The target is Skt5p from Glomeraceae, and the sequence used here may be one domain of it. The binder is a minibinder of 67 residues. The binding outcomes below, like the structures, are predictions from modeled complexes of target and binder; nothing here is measured.

Target sequence: MGEDRTKAFELFHNAENQDHDLTLYYLGQYGYGSRSFSVKNDKKLAIDYYEKAANNGNLAAKYNLGNCYLVGKLVNKDVKKGFELIQQTAEIEFSLNGITMLGFCYHNGIGTQEDKEAAFKLYKKAANLGDKVAQYNLAQMYEKEDNTMKDINNAIRWYKESGYKDSVKRAKKLLKIKVEDFLIVSTPN

Starting binder sequence: SAEEKIREIQDKAIRAFSGDPDLDPEAAQKRAKELLDEVEKSDASDEQKKAARDFFYLLKFFILRNQ

In the model, the starting design lays helix 1 and helix 3 against the target. The center is greasy: binder L58 sits among target L70, V71, M101, F104 and I110, with binder F61 against T100, M101, F104 and V133, and binder F62 against N67 and M101. Toward the end of helix 3, binder L64 meets target V133, Y136 and Y164, and its backbone hydrogen-bonds to Y164. Binder R65 pairs with target D131 and hydrogen-bonds to N97. Helix 1 adds binder I14 against V71 and K73, R15 against Y32, and S18, which touches Y32 and hydrogen-bonds to K73. Binder D22, in a loop, forms a salt bridge with target R35. This design is the first running best.

## Mutant 1

A quick pass on L to V at position 58 with L to F at position 64 seems to hurt binding badly, by prediction. Both residues are on helix 3. L58 fills the greasy center, and L64 covers target V133, Y136 and Y164. The model finds no reliable placement for the mutant, so no new contacts can be read. Valine is smaller than leucine and phenylalanine larger, so a poorer fit at either site is a plausible inference, but the pair cannot be separated. The starting design remains the running best.

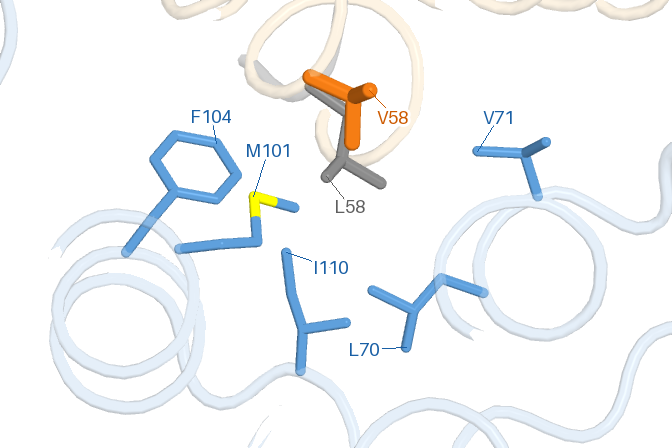
L58V in close-up, with the old side chain gray, the new one orange and target residues L70, V71, M101, F104 and I110 blue. Only one of the repeated predictions is pictured each time, with dashes for its possible hydrogen bonds; the text counts only contacts that most of the models share.

## Mutant 2

The mutant combines D to E at position 11 and L to Y at position 58; its predicted classification is strongly affinity-reducing. D11, on helix 1, has no lasting contact with the target, and glutamate keeps its negative charge. L58 is in the greasy center, where tyrosine brings a bulkier ring and a polar hydroxyl. That makes position 58 the likelier source of the loss, though this is an inference from a double replacement whose docking is unresolved. The running best is unchanged.

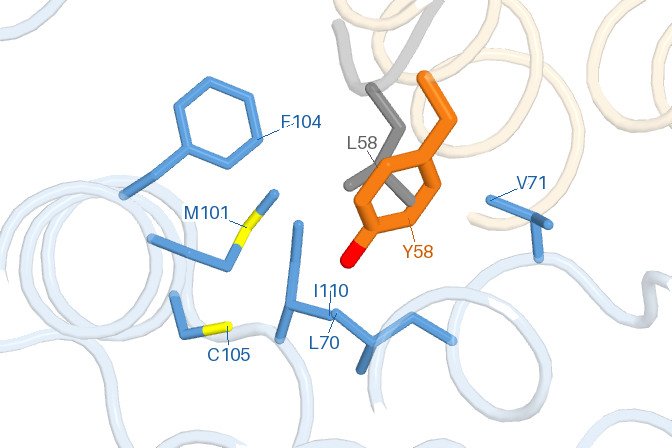
L58Y laid onto the earlier design's pose, with target residues L70, V71, M101, F104, C105 and I110.

## Mutant 3

Taken together, D to I at position 22 and L to K at position 58 may well bind the target far less tightly than the running best, according to the prediction. The first replacement removes the negative charge that pairs with target R35. The second puts a positive charge where leucine meets target L70, V71, M101, F104 and I110. Burying a charge among greasy side chains is usually costly, which may explain much of the drop, but the lost salt bridge could also contribute. The model offers no dependable pose, and the starting design stays in place.

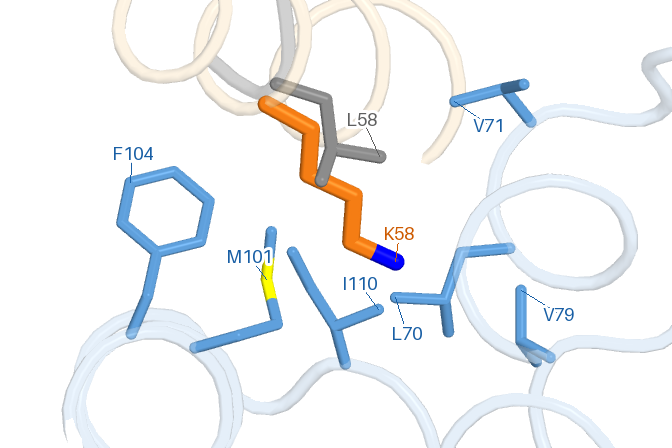
L58K laid onto the earlier design's pose, with target residues L70, V71, V79, M101, F104 and I110.

## Mutant 4

A quick pass on S to V at position 18 with R to K at position 65 seems to hurt binding severely in the predictions. On helix 1, valine cannot make the hydrogen bond that S18 gives to target K73. On helix 3, lysine keeps the positive charge of R65 but has fewer groups for hydrogen bonding, and R65 serves both target N97 and D131. Either loss could matter. With no trustworthy pose for the mutant, the contacts cannot say which, and the running best stands.

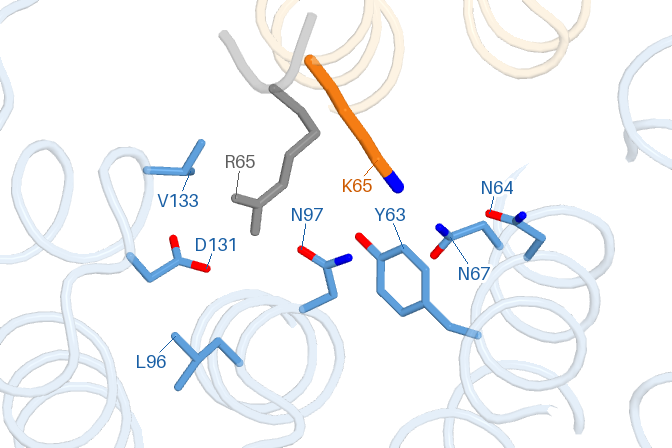
R65K laid onto the earlier design's pose, with target residues Y63, N64, N67, L96, N97, D131 and V133.

## Mutant 5

The mutant carries F to L at position 61 alone, and its predicted classification is affinity-reducing, by a large margin. F61, on helix 3, lies against target T100, M101, F104 and V133. Leucine is still greasy but is smaller and lacks the aromatic ring, so the likely inference is that this site needs the breadth of phenylalanine. The model no longer settles on a binding pose. The starting design is kept.

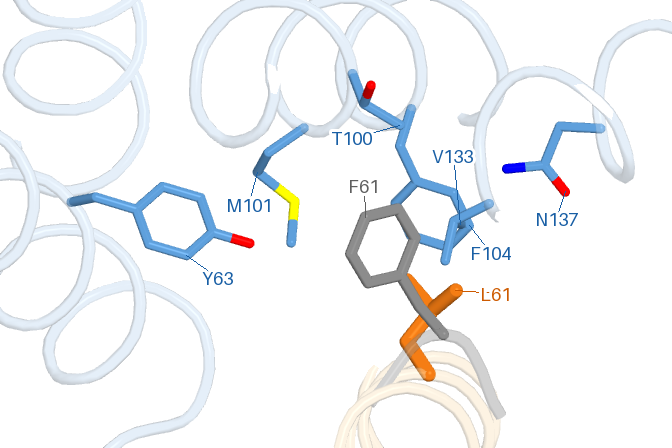
F61L laid onto the earlier design's pose, with target residues Y63, T100, M101, F104, V133 and N137.

## Mutant 6

Taken together, R to F at position 15 and F to L at position 62 may well bind the target less tightly than the running best, the prediction suggests. On helix 1, F15 leaves target Y32 and rests on R35 instead. On helix 3, L62 has only faint contact with target Y63, N67, V71 and M101, where F62 sat firmly on N67 and M101. Binder R65 gains contact with N97, while Q67 loses Y164. The smaller leucine probably weakens the helix 3 contact, but the effect of position 15 is not isolated. The running best does not change.

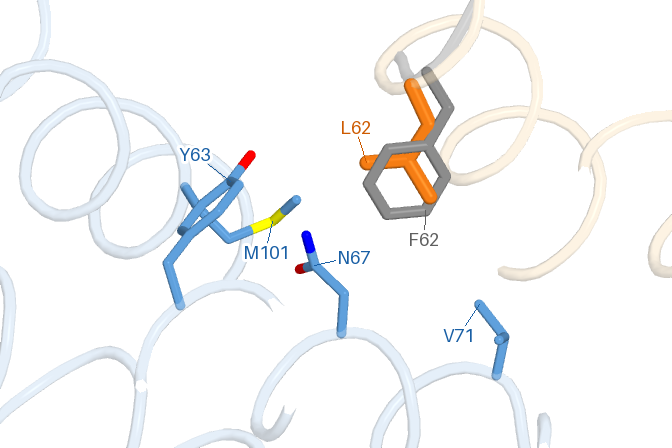
F62L in close-up, with target residues Y63, N67, V71 and M101.

## Mutant 7

A quick pass on L to A at position 58 seems, in the predictions, to hurt binding greatly. Here the replacement stands alone. Alanine is greasy like leucine but much smaller, so it offers little surface to target L70, V71, M101, F104 and I110. The inference is that greasiness without bulk is not enough at the center of this interface. No firm pose emerges, and the starting design is still the one carried forward.

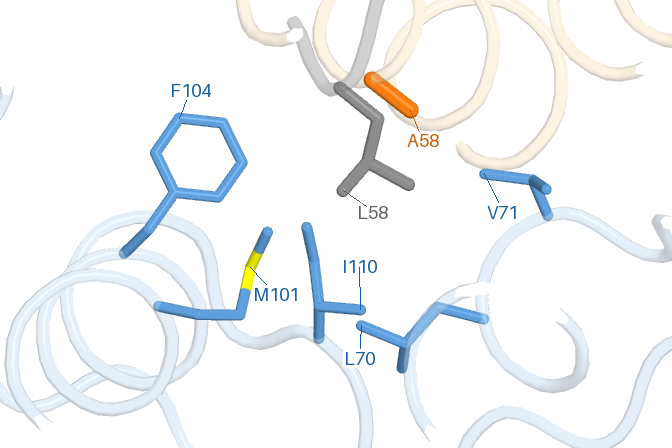
L58A laid onto the earlier design's pose, with target residues L70, V71, M101, F104 and I110.

## Mutant 8

The mutant is S to G at position 18, and its predicted classification is affinity-neutral. Glycine has no side chain to touch target Y32 or hydrogen-bond to K73, and both contacts disappear. The salt bridge between binder D22 and target R35 is lost as well. Since the prediction hardly moves, these polar contacts at the edge of helix 1 appear to contribute little. The mutant is not adopted.

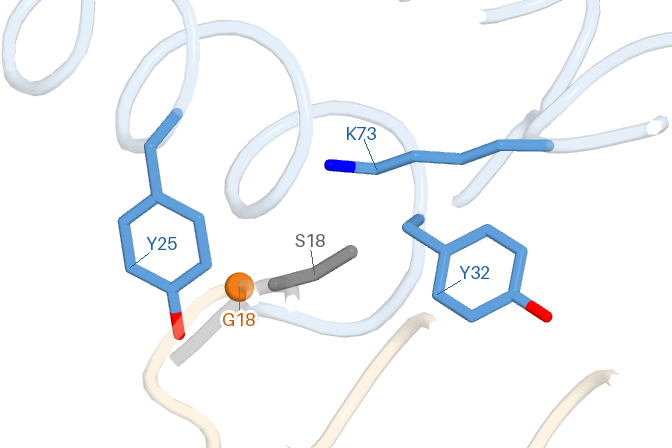
S18G in close-up, with target residues Y25, Y32 and K73.

## Mutant 9

Taken alone, the L to I variant at position 64 may well bind the target as tightly as the running best, by prediction. I64 still rests on target Y136 and Y164, but it loses V133 and the backbone hydrogen bond to Y164. The D22 salt bridge to R35 is also absent. Isoleucine is as greasy as leucine and similar in size, which may be why the site tolerates it. The starting design remains the running best.

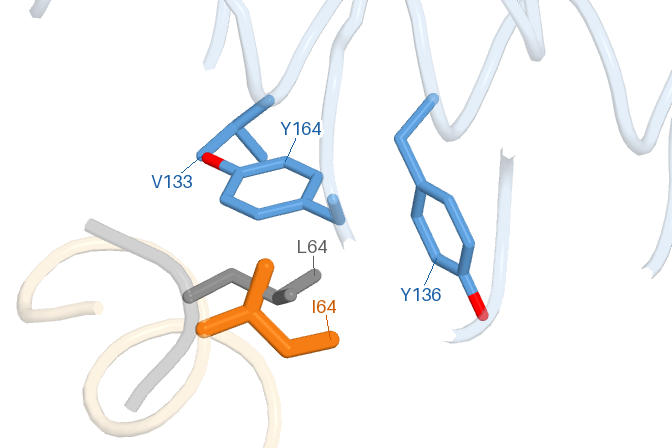
L64I in close-up, with target residues V133, Y136 and Y164.

## Mutant 10

A quick pass on A to D at position 51 with Y to N at position 57 seems to help binding, the predictions indicate. Both positions are on helix 3. A51 only grazes target K77, whereas D51 forms a salt bridge with it, a natural match of opposite charges. N57 keeps contact with target F104 but loses N108, so a smaller polar side chain is at least compatible with the gain. The new salt bridge is a reasonable explanation, though the replacements are not tested apart. This mutant becomes the running best, carrying D51 and N57 forward.

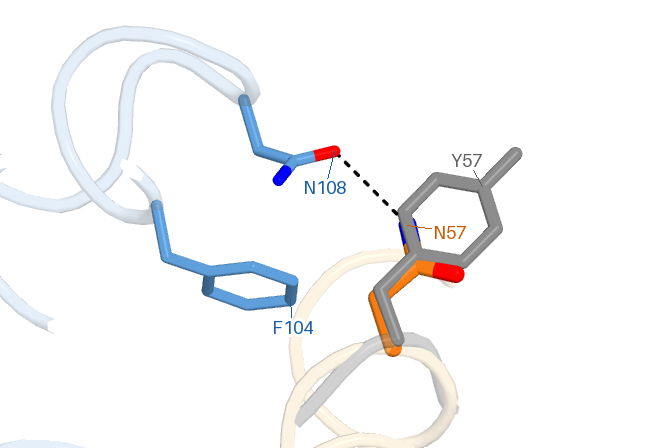
Y57N in close-up, with target residues F104 and N108.

## Mutant 11

The mutant adds L to P at position 58 and F to L at position 62 to the new running best; its predicted classification is strongly affinity-reducing. Proline disrupts helices, and position 58 lies within helix 3, which carries most of the interface. L62 also gives up the aromatic ring that faced target N67 and M101. The helix disruption is the likelier cause, as an inference, but the two changes come together and the model gives no usable pose. The running best keeps L58 and F62.

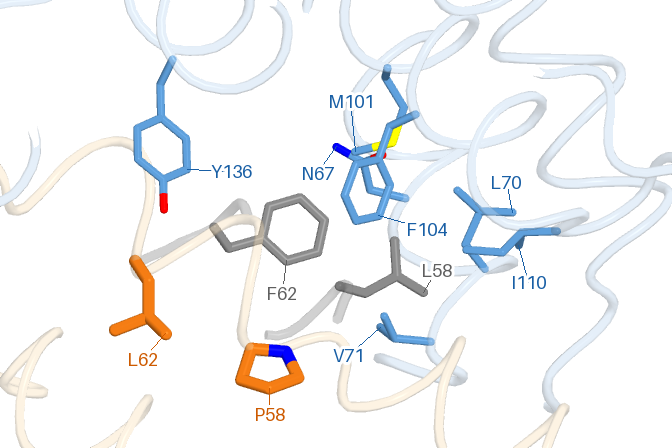
L58P and F62L laid onto the earlier design's pose, with target residues N67, L70, V71, M101, F104, I110 and Y136.

## Mutant 12

Taken alone, the Q to M variant at position 67 may well bind the target as tightly as the running best, in the model's estimate. Position 67 is in the loop after helix 3. Glutamine and methionine are similar in length, and both rest on target Y164, so the unchanged contact fits the unchanged prediction. The replacement is not carried forward.

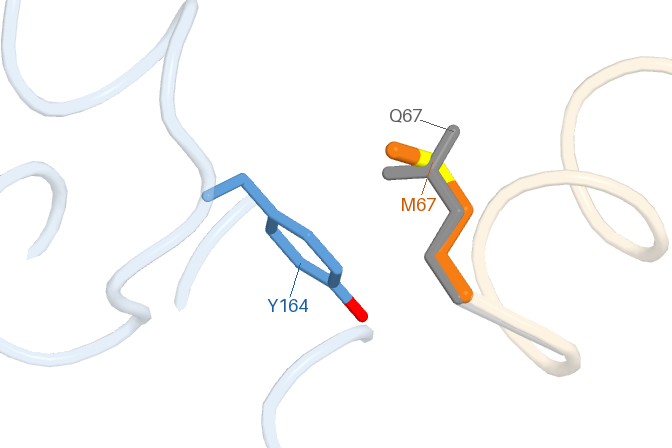
Q67M in close-up, with target residue Y164.

## Mutant 13

A quick pass on L to V at position 64 seems binding-neutral, as predicted. V64 keeps target Y136 and Y164 but loses V133 and the backbone hydrogen bond to Y164, much as isoleucine did there. A somewhat smaller greasy side chain seems sufficient at this end of helix 3. The running best still carries L64.

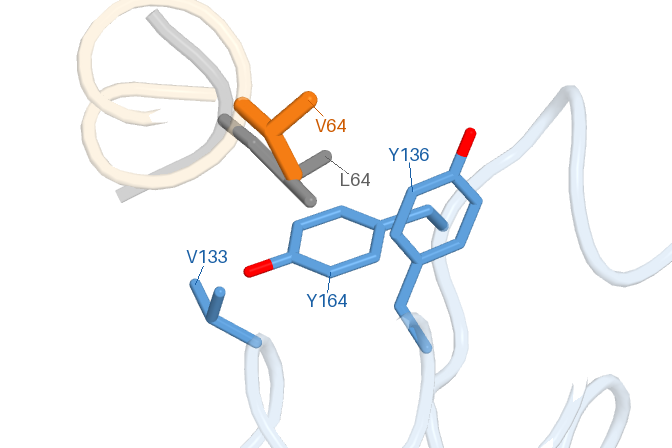
L64V in close-up, with target residues V133, Y136 and Y164.

## Mutant 14

The mutant pairs I to W at position 14 with R to L at position 65, and its predicted classification is affinity-reducing. W14 stays on target V71 and K73. L65 still touches V133 but loses the salt bridge to D131 and the hydrogen bond to N97, because leucine has neither charge nor polar groups. That loss is the clearest candidate cause, yet binder S18 also loses its hydrogen bond to K73, L58 loses M101, and tryptophan's share is unknown. The running best is retained.

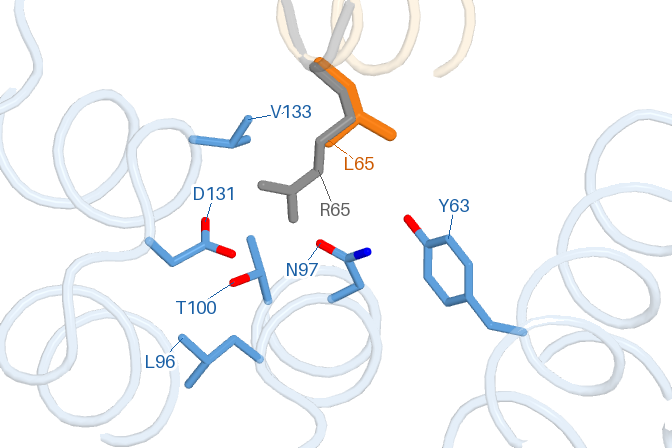
R65L in close-up, with target residues Y63, L96, N97, T100, D131 and V133.

## Mutant 15

Taken together, D to M at position 54 and L to I at position 58 may well bind the target less tightly than the running best, by prediction. M54 stays on target I110, as D54 did. I58 keeps L70, V71 and I110 but loses M101 and F104, and binder K50 loses its hydrogen bond to the backbone of G109. Isoleucine is greasy but differently shaped from leucine, so a poorer fit in the center is a fair inference, without excluding position 54. Neither replacement is kept.

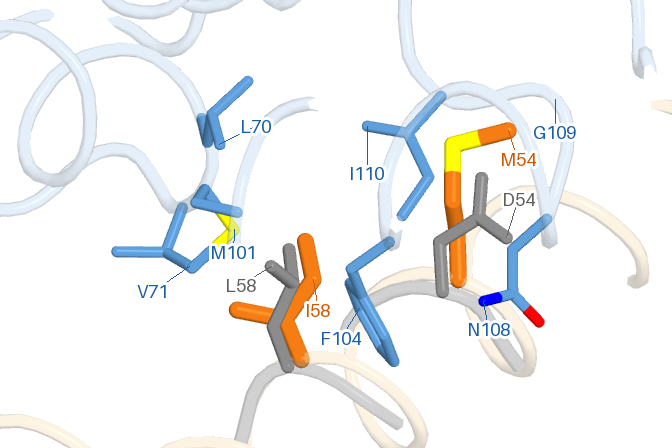
L58I and D54M in close-up, with target residues L70, V71, M101, F104, N108, G109 and I110.

## Mutant 16

A quick pass on K to F at position 12 seems to help binding in the predictions. Position 12 is on helix 1, and neither lysine nor phenylalanine makes a lasting contact with the target. Changes appear elsewhere: binder Q10 hydrogen-bonds to the backbone of target V71, and binder F17 reaches N64 and N67, while L58 loses M101 and I110. The contacts do not show how F12 would cause these shifts, so the gain remains unexplained. The mutant becomes the running best.

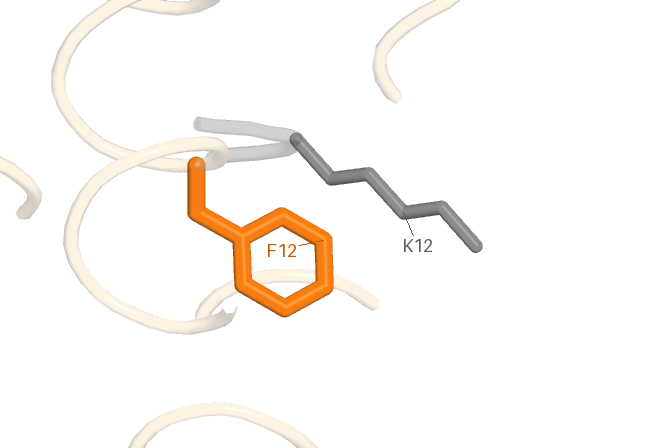
K12F, with the old binder laid onto the new pose; no target residue is close enough to be drawn.

## Final design

The last running best is the overall best, and it is predicted to bind far better than the starting design. It differs by F12, D51 and N57.

Final binder sequence: SAEEKIREIQDFAIRAFSGDPDLDPEAAQKRAKELLDEVEKSDASDEQKKDARDFFNLLKFFILRNQ

In its model, D51 pairs with target K77, N57 touches F104 and N108 and hydrogen-bonds to N108, and R65 holds both N97 and D131. F61 and F62 keep their places beside L58.

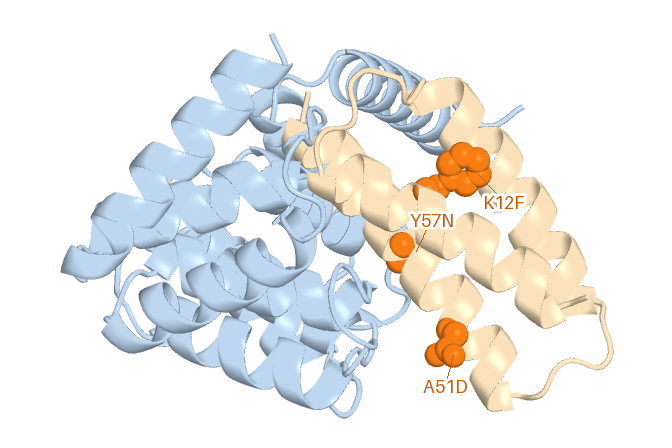
The whole final complex, with the target pale blue, the binder pale orange and the side chains that differ from the start as orange spheres.

## What this target wants from a binder

The predictions favor a greasy core on helix 3. Position 58 should stay leucine: alanine alone is strongly disfavored, and valine, isoleucine, tyrosine, lysine and proline all appear only in losing pairs. Position 61 calls for phenylalanine, since leucine alone fails there. Phenylalanine also looks preferable at position 62, though leucine was tried only alongside other changes.

Around that core, charge should match the target. An acid at position 51 suits target K77, and asparagine at 57 goes with it in the improved pair, their shares unresolved. Arginine at 65 suits D131 and N97; lysine and leucine there both came in weaker pairs.

The edges are more forgiving. Position 64 accepts leucine, isoleucine or valine, position 67 accepts glutamine or methionine, and position 18 tolerates glycine. Phenylalanine at position 12 is favored for reasons the contacts do not reveal. What to avoid, above all, is shrinking the central leucine or trimming the ring at position 61; placing charge or a helix breaker in the core also looks unwise, though those were tested only in pairs.